Sequence changes in a minibinder against a bacterial HxlR-family transcriptional regulator

The target is a bacterial transcriptional regulator of the HxlR family.

Target sequence: MSTHVEARFFQCPVDAGLALMAGKWKPRLLWKLYRYQTMRFGQFKRMLPDITDKMLTQQLRELEADGLITRRVYPVVPPKVEYTLSAFGKTLEPVIAAIATWGETHEQEIRSHLELHDVALQEKSS

Starting binder sequence: LEGYDYTEDDIPVFSLLETAIEFGDTALAIDALRNAARDGAPKESLAVFAEYIERQRDELGDSVNIDWDRVLAIVRRLAQ

Co-folded model of the target and the binder:
């Protein structure tokens, strides 16, 4: 236990469950690792072309620092780096899978609500 | 390449170049190099990326669909 880090306190279990994995990119990156087991930086970028190189670097660094993924450096020239799920990261699979299942099951309903939201925002900003 | 002290910022660029070569994706290679330079990659790093690309061209040549001359011209210009 580090005495240099102030203790974090969660009022709600949902806040705790979201703390390390919520956001636009982290669930999508974890989903790729659950499906493909091992990923390299370029493979992530090719599968998620809308993420910038800097953002992908930052997201992977945060996931590693939070103990959800493992970064392995191979001793070749130039160095080759692969990402896998850690033991802790594997425990999150049922949660990410549930999000994926819900999104897949309700895709049309989600899409129709997002279209109504986009129209409302356009009318407000015009 | 051998004996070069690779930084943490170099490693993603090598991974992008490796992937670009694997899939014959010249645009991905060029974008990776331009983004690295724009993001402040040192000239030493850009020179090492050029050396890597030269070695891959020499080894793979026409067996992959990469415009080697164009990729090398771009990285050499960025390294100046």
């Amino acid at each position: 236990m580090s005495t240099h880090v102030e203790a974090r306190f969660f009022q709600c279990p949902v806040d705790a469950g979201l703390a390390l994995m919520a956001g636009k990119w982290k669930p999508r990156l974890l989903w790729k690792l659950y499906r493909y087991q091992t990923m390299r930086f370029g493979q992530f970028k090719r599968m998620l072309p809308d993420i910038t190189d800097k953002m992908l670097t930052q997201q992977l660094r945060e996931l590693e620092a939070d103990g959800l993924i493992t970064r392995r450096v191979y001793p070749v020239v130039p160095p080759k780096v692969e990402y896998t799920l850690s033991a802790f990261g594997k425990t999150l699979e049922p949660v990410i899978a549930a999000i994926a299942t819900w999104g897949e099951t309700h895709e049309q309903e989600i899409r129709s609500h997002l279209e109504l939201h986009d129209v409302a925002l356009q009318e407000k900003s015009s | 390449l051998e004996g070069y002290d690779y930084t943490e910022d170099d490693i993603p660029v090598f991974s992008l170049l490796e992937t670009a070569i694997e899939f014959g994706d010249t645009a991905l290679a060029i974008d990776a190099l331009r983004n690295a330079a724009r993001d402040g990659a040192p000239k030493e790093s850009l020179a090492v990326f050029a050396e890597y690309i030269e070695r891959q061209r020499d080894e793979l040549g026409d067996s992959v669909n990469i415009d080697w001359d164009r990729v090398l011209a771009i990285v050499r210009r960025l390294a100046q």

Structures and outcomes alike are computed rather than measured, with each change judged by how a predictive model rates the interface.

Trial 1 introduces E18K in the binder's first helix, a change predicted to be strongly damaging. In the starting design, E18 forms a salt bridge with target R40, whereas the variant cannot be placed on the target with confidence. Lysine reverses the charge and probably turns an attraction into a repulsion. The starting sequence remains the working design.

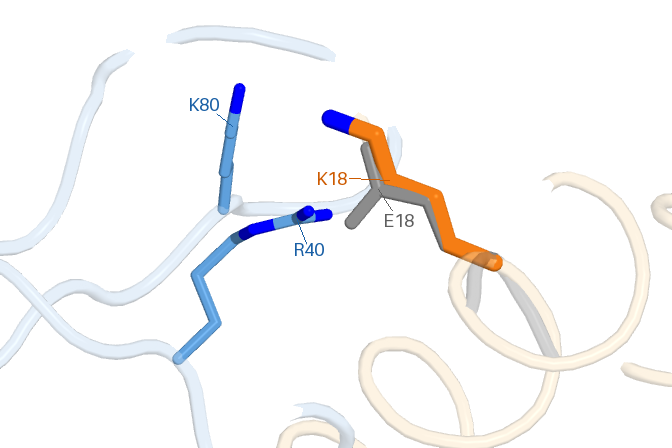
E18K is overlaid on the earlier design's pose near target R40 and K80, with the old side chain in gray, the new one in orange and target residues in blue. The close-ups each come from a single predicted structure, whose polar contacts are dashed; the discussion ignores those that don't recur across predictions.

Trial 2 combines E2W, in the N-terminal loop, with Y52I, in the third helix. The pair ranks far worse and is dropped. Binder E2 rests against target V77 and binder Y52 against target P78, and the variant has no reliable binding mode. Aromatic rings pack well against proline, so losing the tyrosine may matter, but the bulky tryptophan could equally be responsible.

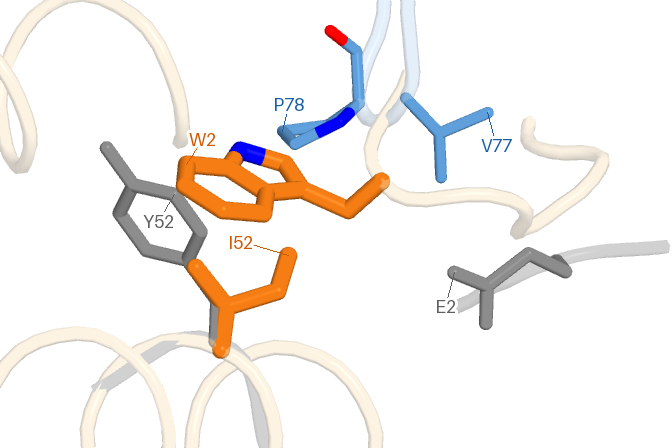
E2W and Y52I are overlaid on the earlier design's pose beside target V77 and P78.

Trial 3 makes I11Q and T19N in the first helix, which together are expected to hurt considerably. In the working design, I11 touches target V81, and T19 lies against target G42 and R46. The variant's position on the target is uncertain. Both changes replace a branched side chain with a polar amide, which may spoil close packing at either site, and neither is kept.

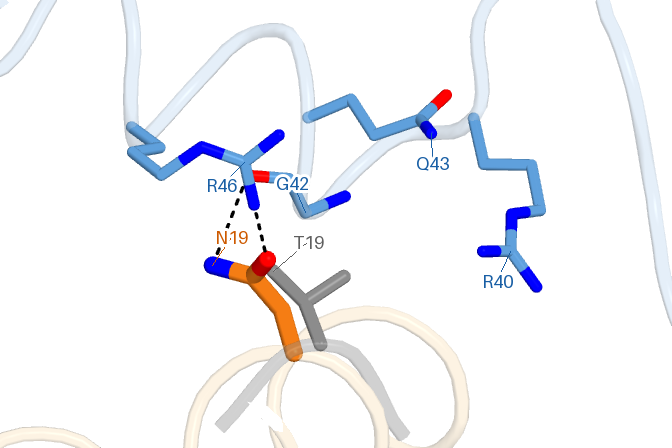
T19N is shown with target R40, G42, Q43 and R46.

Trial 4 tests F23H at the end of the first helix, and the change is predicted to be beneficial. The phenylalanine leans against target R46. Histidine preserves that packing and adds a hydrogen bond to the same residue. A flat ring that also carries polar nitrogens plausibly suits the arginine in this setting. F23H enters the working design.

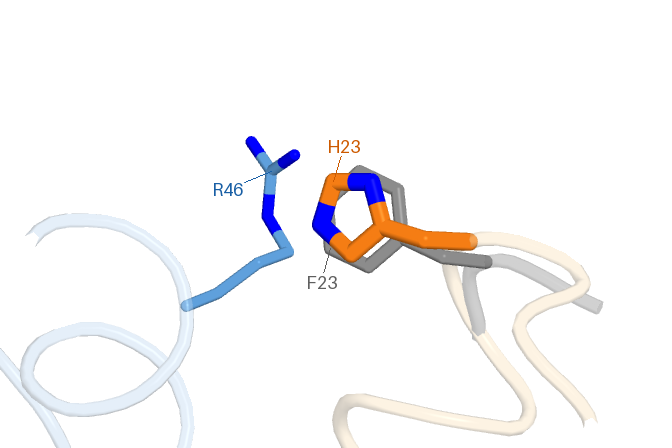
F23H is shown beside target R46.

Trial 5 pairs G3N, in the N-terminal loop, with F14L, in the first helix. The combination is predicted to be highly deleterious and is discarded. Binder G3 has no persistent contact with the target, while binder F14 sits against target P78. No dependable complex is obtained for the variant. Leucine may cover the proline less well than a flat ring does, although an effect of losing the flexible glycine cannot be excluded.

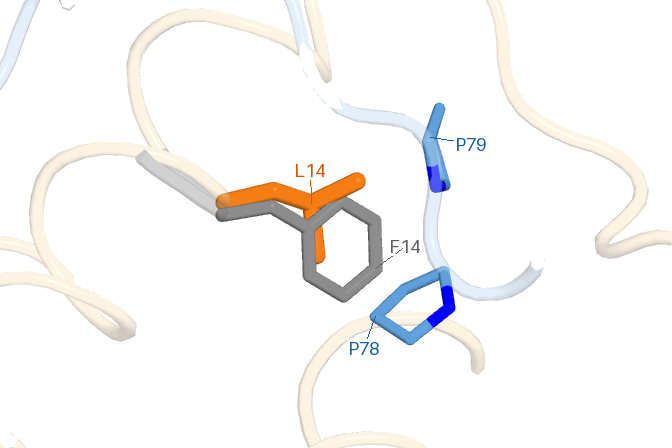
F14L is shown with target P78 and P79.

Trial 6 makes F14S alone, which ranks far worse than the working design. Serine is small and polar and offers little to replace the ring on target P78, and the binder's placement becomes unreliable. This single change suggests that the nonpolar surface of F14 is important in its own right. The phenylalanine stays.

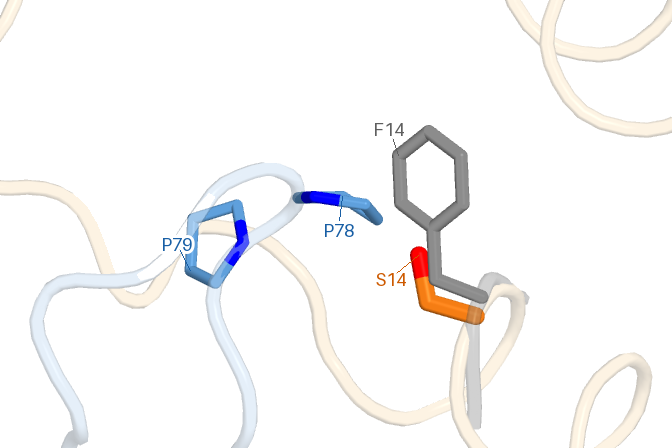
F14S is overlaid on the earlier design's pose near target P78 and P79.

Trial 7 places D39Y in the second helix and is predicted to be very harmful. The aspartate lies against target K54, whereas the tyrosine finds no lasting partner on the target. Although the original contact is not a salt bridge, a short acidic side chain probably suits the lysine's surroundings better than a large neutral ring. D39 is retained.

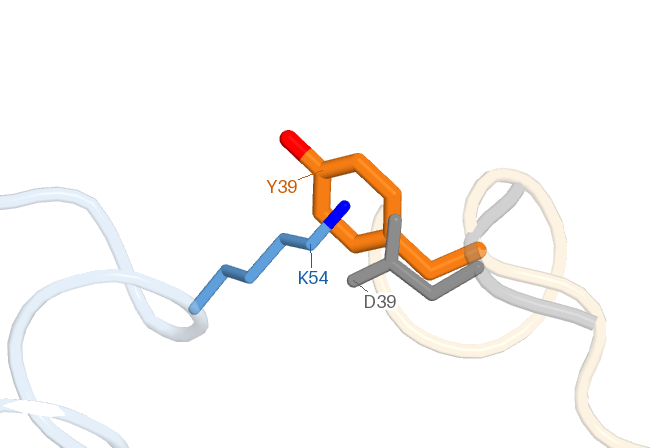
D39Y is shown with target K54.

Trial 8 joins I11Y, in the first helix, to A32I, in the second. The variant ranks much worse and is set aside. In the working design, I11 fits against target P79 and V81, and A32 only grazes target D53. With both changed, the model settles on no convincing arrangement. Tyrosine may be too large for the nonpolar patch, or isoleucine may crowd the target aspartate.

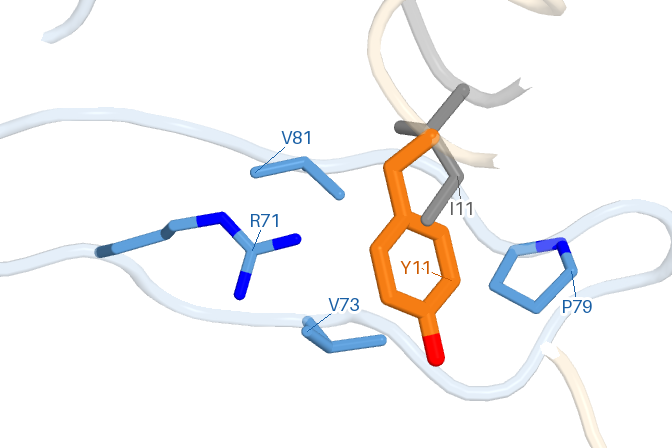
I11Y is shown among target R71, V73, P79 and V81.

Trial 9 combines E18D with A32I, and the result is predicted to be severely damaging. Binder E18 forms salt bridges with both R40 and K80 of the target in the working design, but the variant has no trustworthy pose. Aspartate keeps the charge and is one methylene shorter, so it may fail to reach these partners. Because A32I also appears in the previous trial and could account for both losses, a need for length at position 18 is not established. Both changes are dropped.

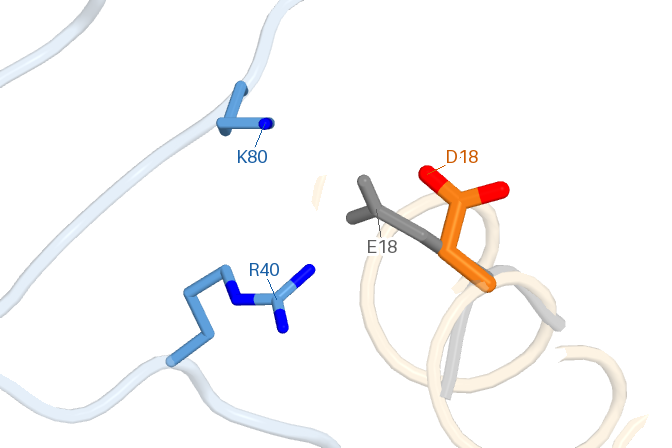
E18D is overlaid on the earlier design's pose with target R40 and K80.

Trial 10 introduces I11L together with E59K in the third helix, a pair predicted to be advantageous. Leucine touches target P79 and V81 as isoleucine does, and binder position 59 makes no stable contact with the target before or after. Leucine's different branching may fit the patch better, but the contacts do not explain the gain or assign it to either change. Both are carried forward alongside F23H.

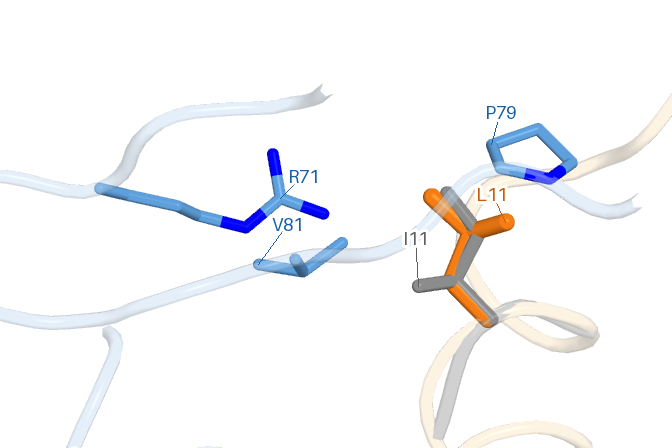
I11L is shown with target R71, P79 and V81.

Trial 11 tests E18R, which is expected to hurt greatly. The glutamate pairs with target R40 and K80, and with arginine in its place the complex is no longer confidently predicted. As with lysine, the likely cause is a positive charge facing basic target residues. The working design keeps E18.

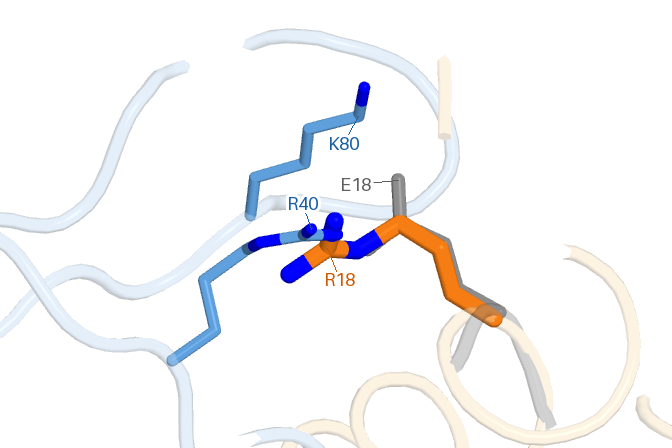
E18R is overlaid on the earlier design's pose beside target R40 and K80.

Trial 12 makes E22Q in the first helix and A32D in the second. Together they are predicted to be strongly deleterious, and neither is adopted. Binder E22 forms a salt bridge with target R40, and binder A32 lies at the edge of contact with target D53. The variant's binding mode is unresolved. Glutamine removes a charge that complements the arginine, while aspartate brings a like charge toward D53, so either could contribute.

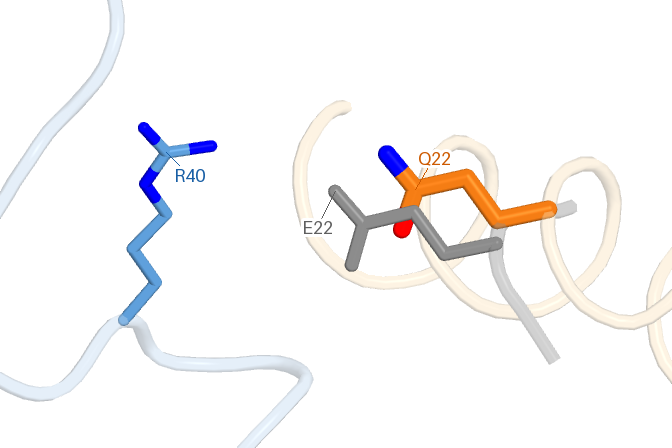
E22Q is shown beside target R40.

Trial 13 makes the single change E22D and ranks far worse. Although the negative charge that pairs with target R40 is conserved, the binder cannot be positioned reliably. Charge alone therefore seems insufficient, and the salt bridge probably depends on the reach of glutamate. Aspartate is also less favorable within a helix. E22 stays in place.

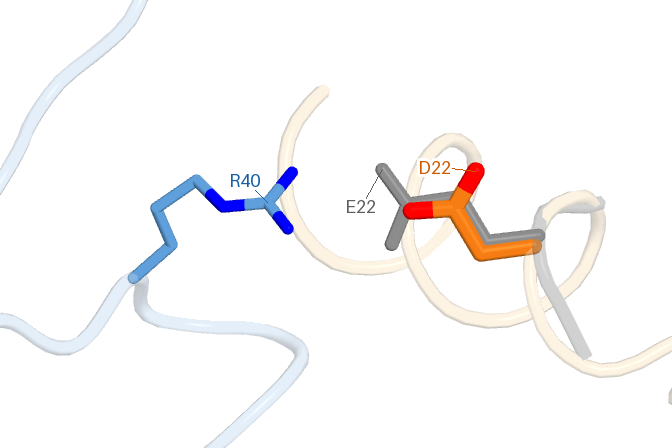
E22D is overlaid on the earlier design's pose near target R40.

Trial 14 introduces F14I, predicted to be very harmful. Isoleucine is hydrophobic like the ring that covers target P78, yet it yields no well-defined complex and is not kept. Taken with the serine variant, and less directly the leucine variant, this suggests that the site needs a broad aromatic face and that a smaller nonpolar group will not do.

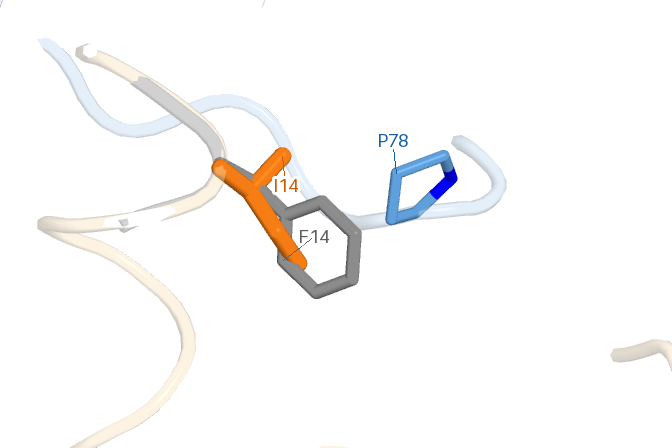
F14I is shown with target P78.

Trial 15 places L28F in the second helix, and the variant ranks better. Leucine only brushes target K45, whereas phenylalanine lies against both K45 and R46 of the target. The long side chains of lysine and arginine offer packing surface as well as charge, and the larger ring appears to reach it more fully. L28F joins the working design.

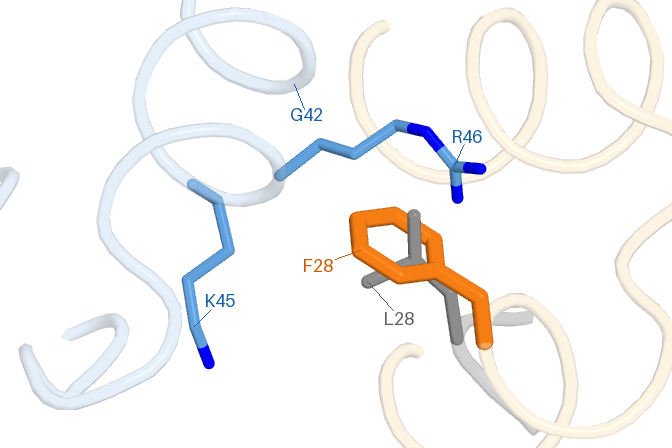
L28F is shown with target G42, K45 and R46.

Trial 16 tests T19H in the first helix and is predicted to be highly damaging. Histidine keeps the threonine's contacts with target G42 and R46 and adds one with target Q43. Elsewhere, however, binder E2, Y6 and L16 lose their respective contacts with target V77, P78 and G42. A larger side chain so near the target backbone probably shifts the binder, gaining a local contact at the expense of the wider fit. T19 is retained.

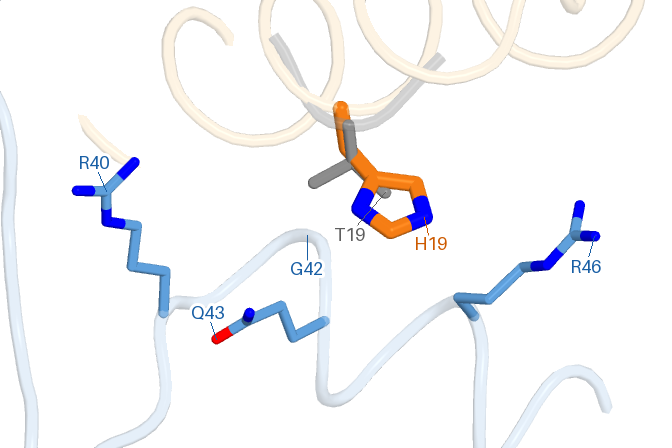
T19H is shown among target R40, G42, Q43 and R46.

Trial 17 combines the reversion H23F with A41M, in the loop after the second helix. The pair is predicted to be neutral. Phenylalanine still rests on target R46 but lacks the hydrogen bond, and binder position 41 has no consistent target contact in either form. The hydrogen bond may matter less now that binder F28 also meets that arginine, or A41M may offset its loss. The working design is unchanged.

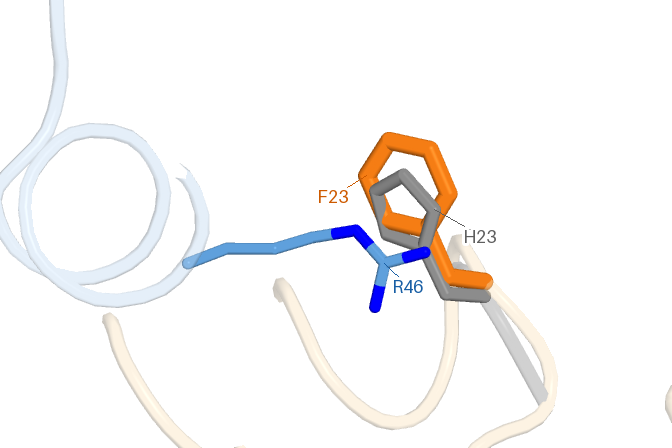
H23F is shown beside target R46.

Trial 18 makes E8Q near the start of the first helix, a change predicted to be tolerated, with about the same rank. The salt bridge to target R71 gives way to a hydrogen bond with the same residue. A neutral polar partner thus appears adequate for this arginine, though the working design keeps E8.

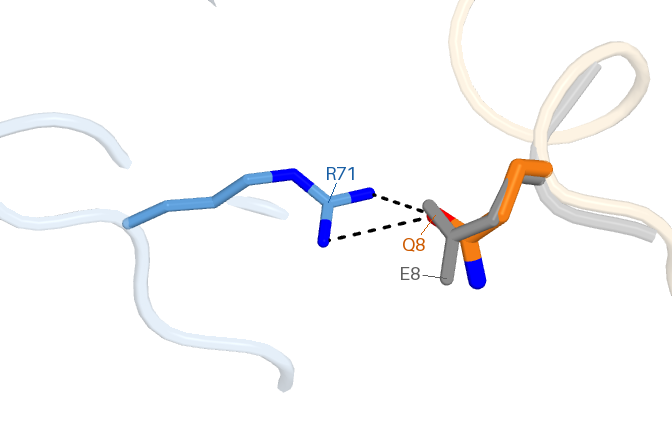
E8Q is shown with target R71.

Trial 19 pairs E2D, in the N-terminal loop, with L16M, in the first helix. The combination is predicted to be harmless but no better, and it is not carried forward. The shorter aspartate only skims target V77. Methionine maintains the leucine's contacts with target F41, G42 and K45 and extends to target D53, while binder D39 comes close to the like charge of D53. These gains and losses may cancel, or each may matter little.

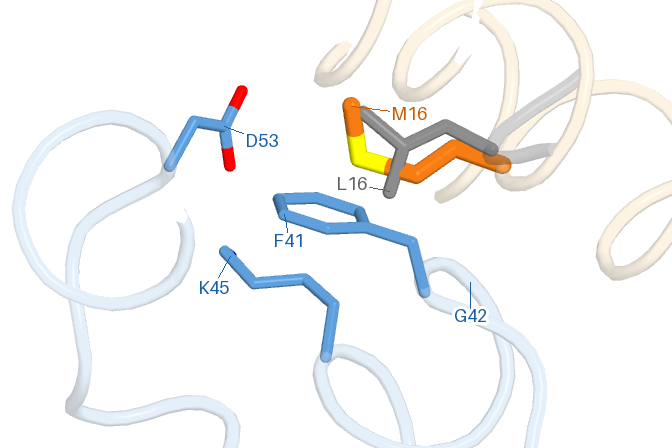
L16M is shown with target F41, G42, K45 and D53.

The best design overall is the working design from trial 15, carrying I11L, F23H, L28F and E59K. It ranks far better than the starting design, and its interface is predicted with confidence.

Final binder sequence: LEGYDYTEDDLPVFSLLETAIEHGDTAFAIDALRNAARDGAPKESLAVFAEYIERQRDKLGDSVNIDWDRVLAIVRRLAQ

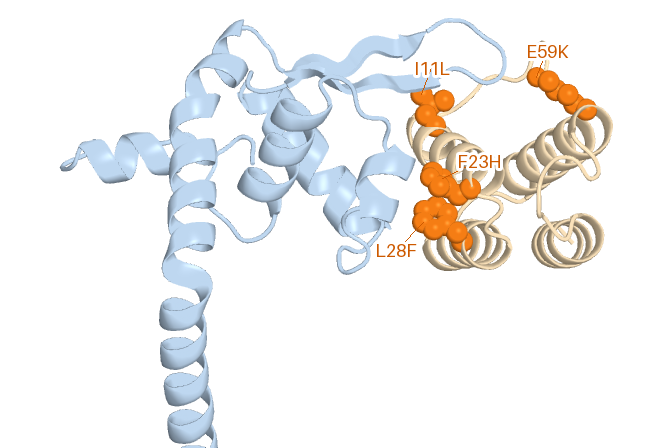
The whole final complex is shown with the target in pale blue, the binder in pale orange and the side chains that differ from the start as orange spheres.

The predictions favor a binder whose first helix brings acidic side chains to the target's basic residues and well-fitted nonpolar ones to the stretch from target V77 to V81. Glutamate is preferred at binder position 18, facing target R40 and K80, and at position 22, facing R40. Binder position 14 favors an aromatic ring against target P78, position 11 suits an aliphatic residue such as leucine against target P79 and V81, and position 19 favors the compact threonine against target G42. Around target K45 and R46, phenylalanine at binder position 28 is expected to help, as is histidine at 23, although its advantage is less clear once F28 is present. Aspartate is preferred to tyrosine at binder position 39, beside target K54.

In the final model, binder S15 also hydrogen bonds to the backbone of target F41 and G42, and binder D9 and D25 form salt bridges with target R61 and R46, respectively, but these positions are untested. Binder positions 2, 8 and 16 accept the conservative changes tried. The predictions argue against a positive charge at binder position 18, a shorter acid at 22, a smaller nonaromatic residue at 14, and a bulky ring at 19 or 39.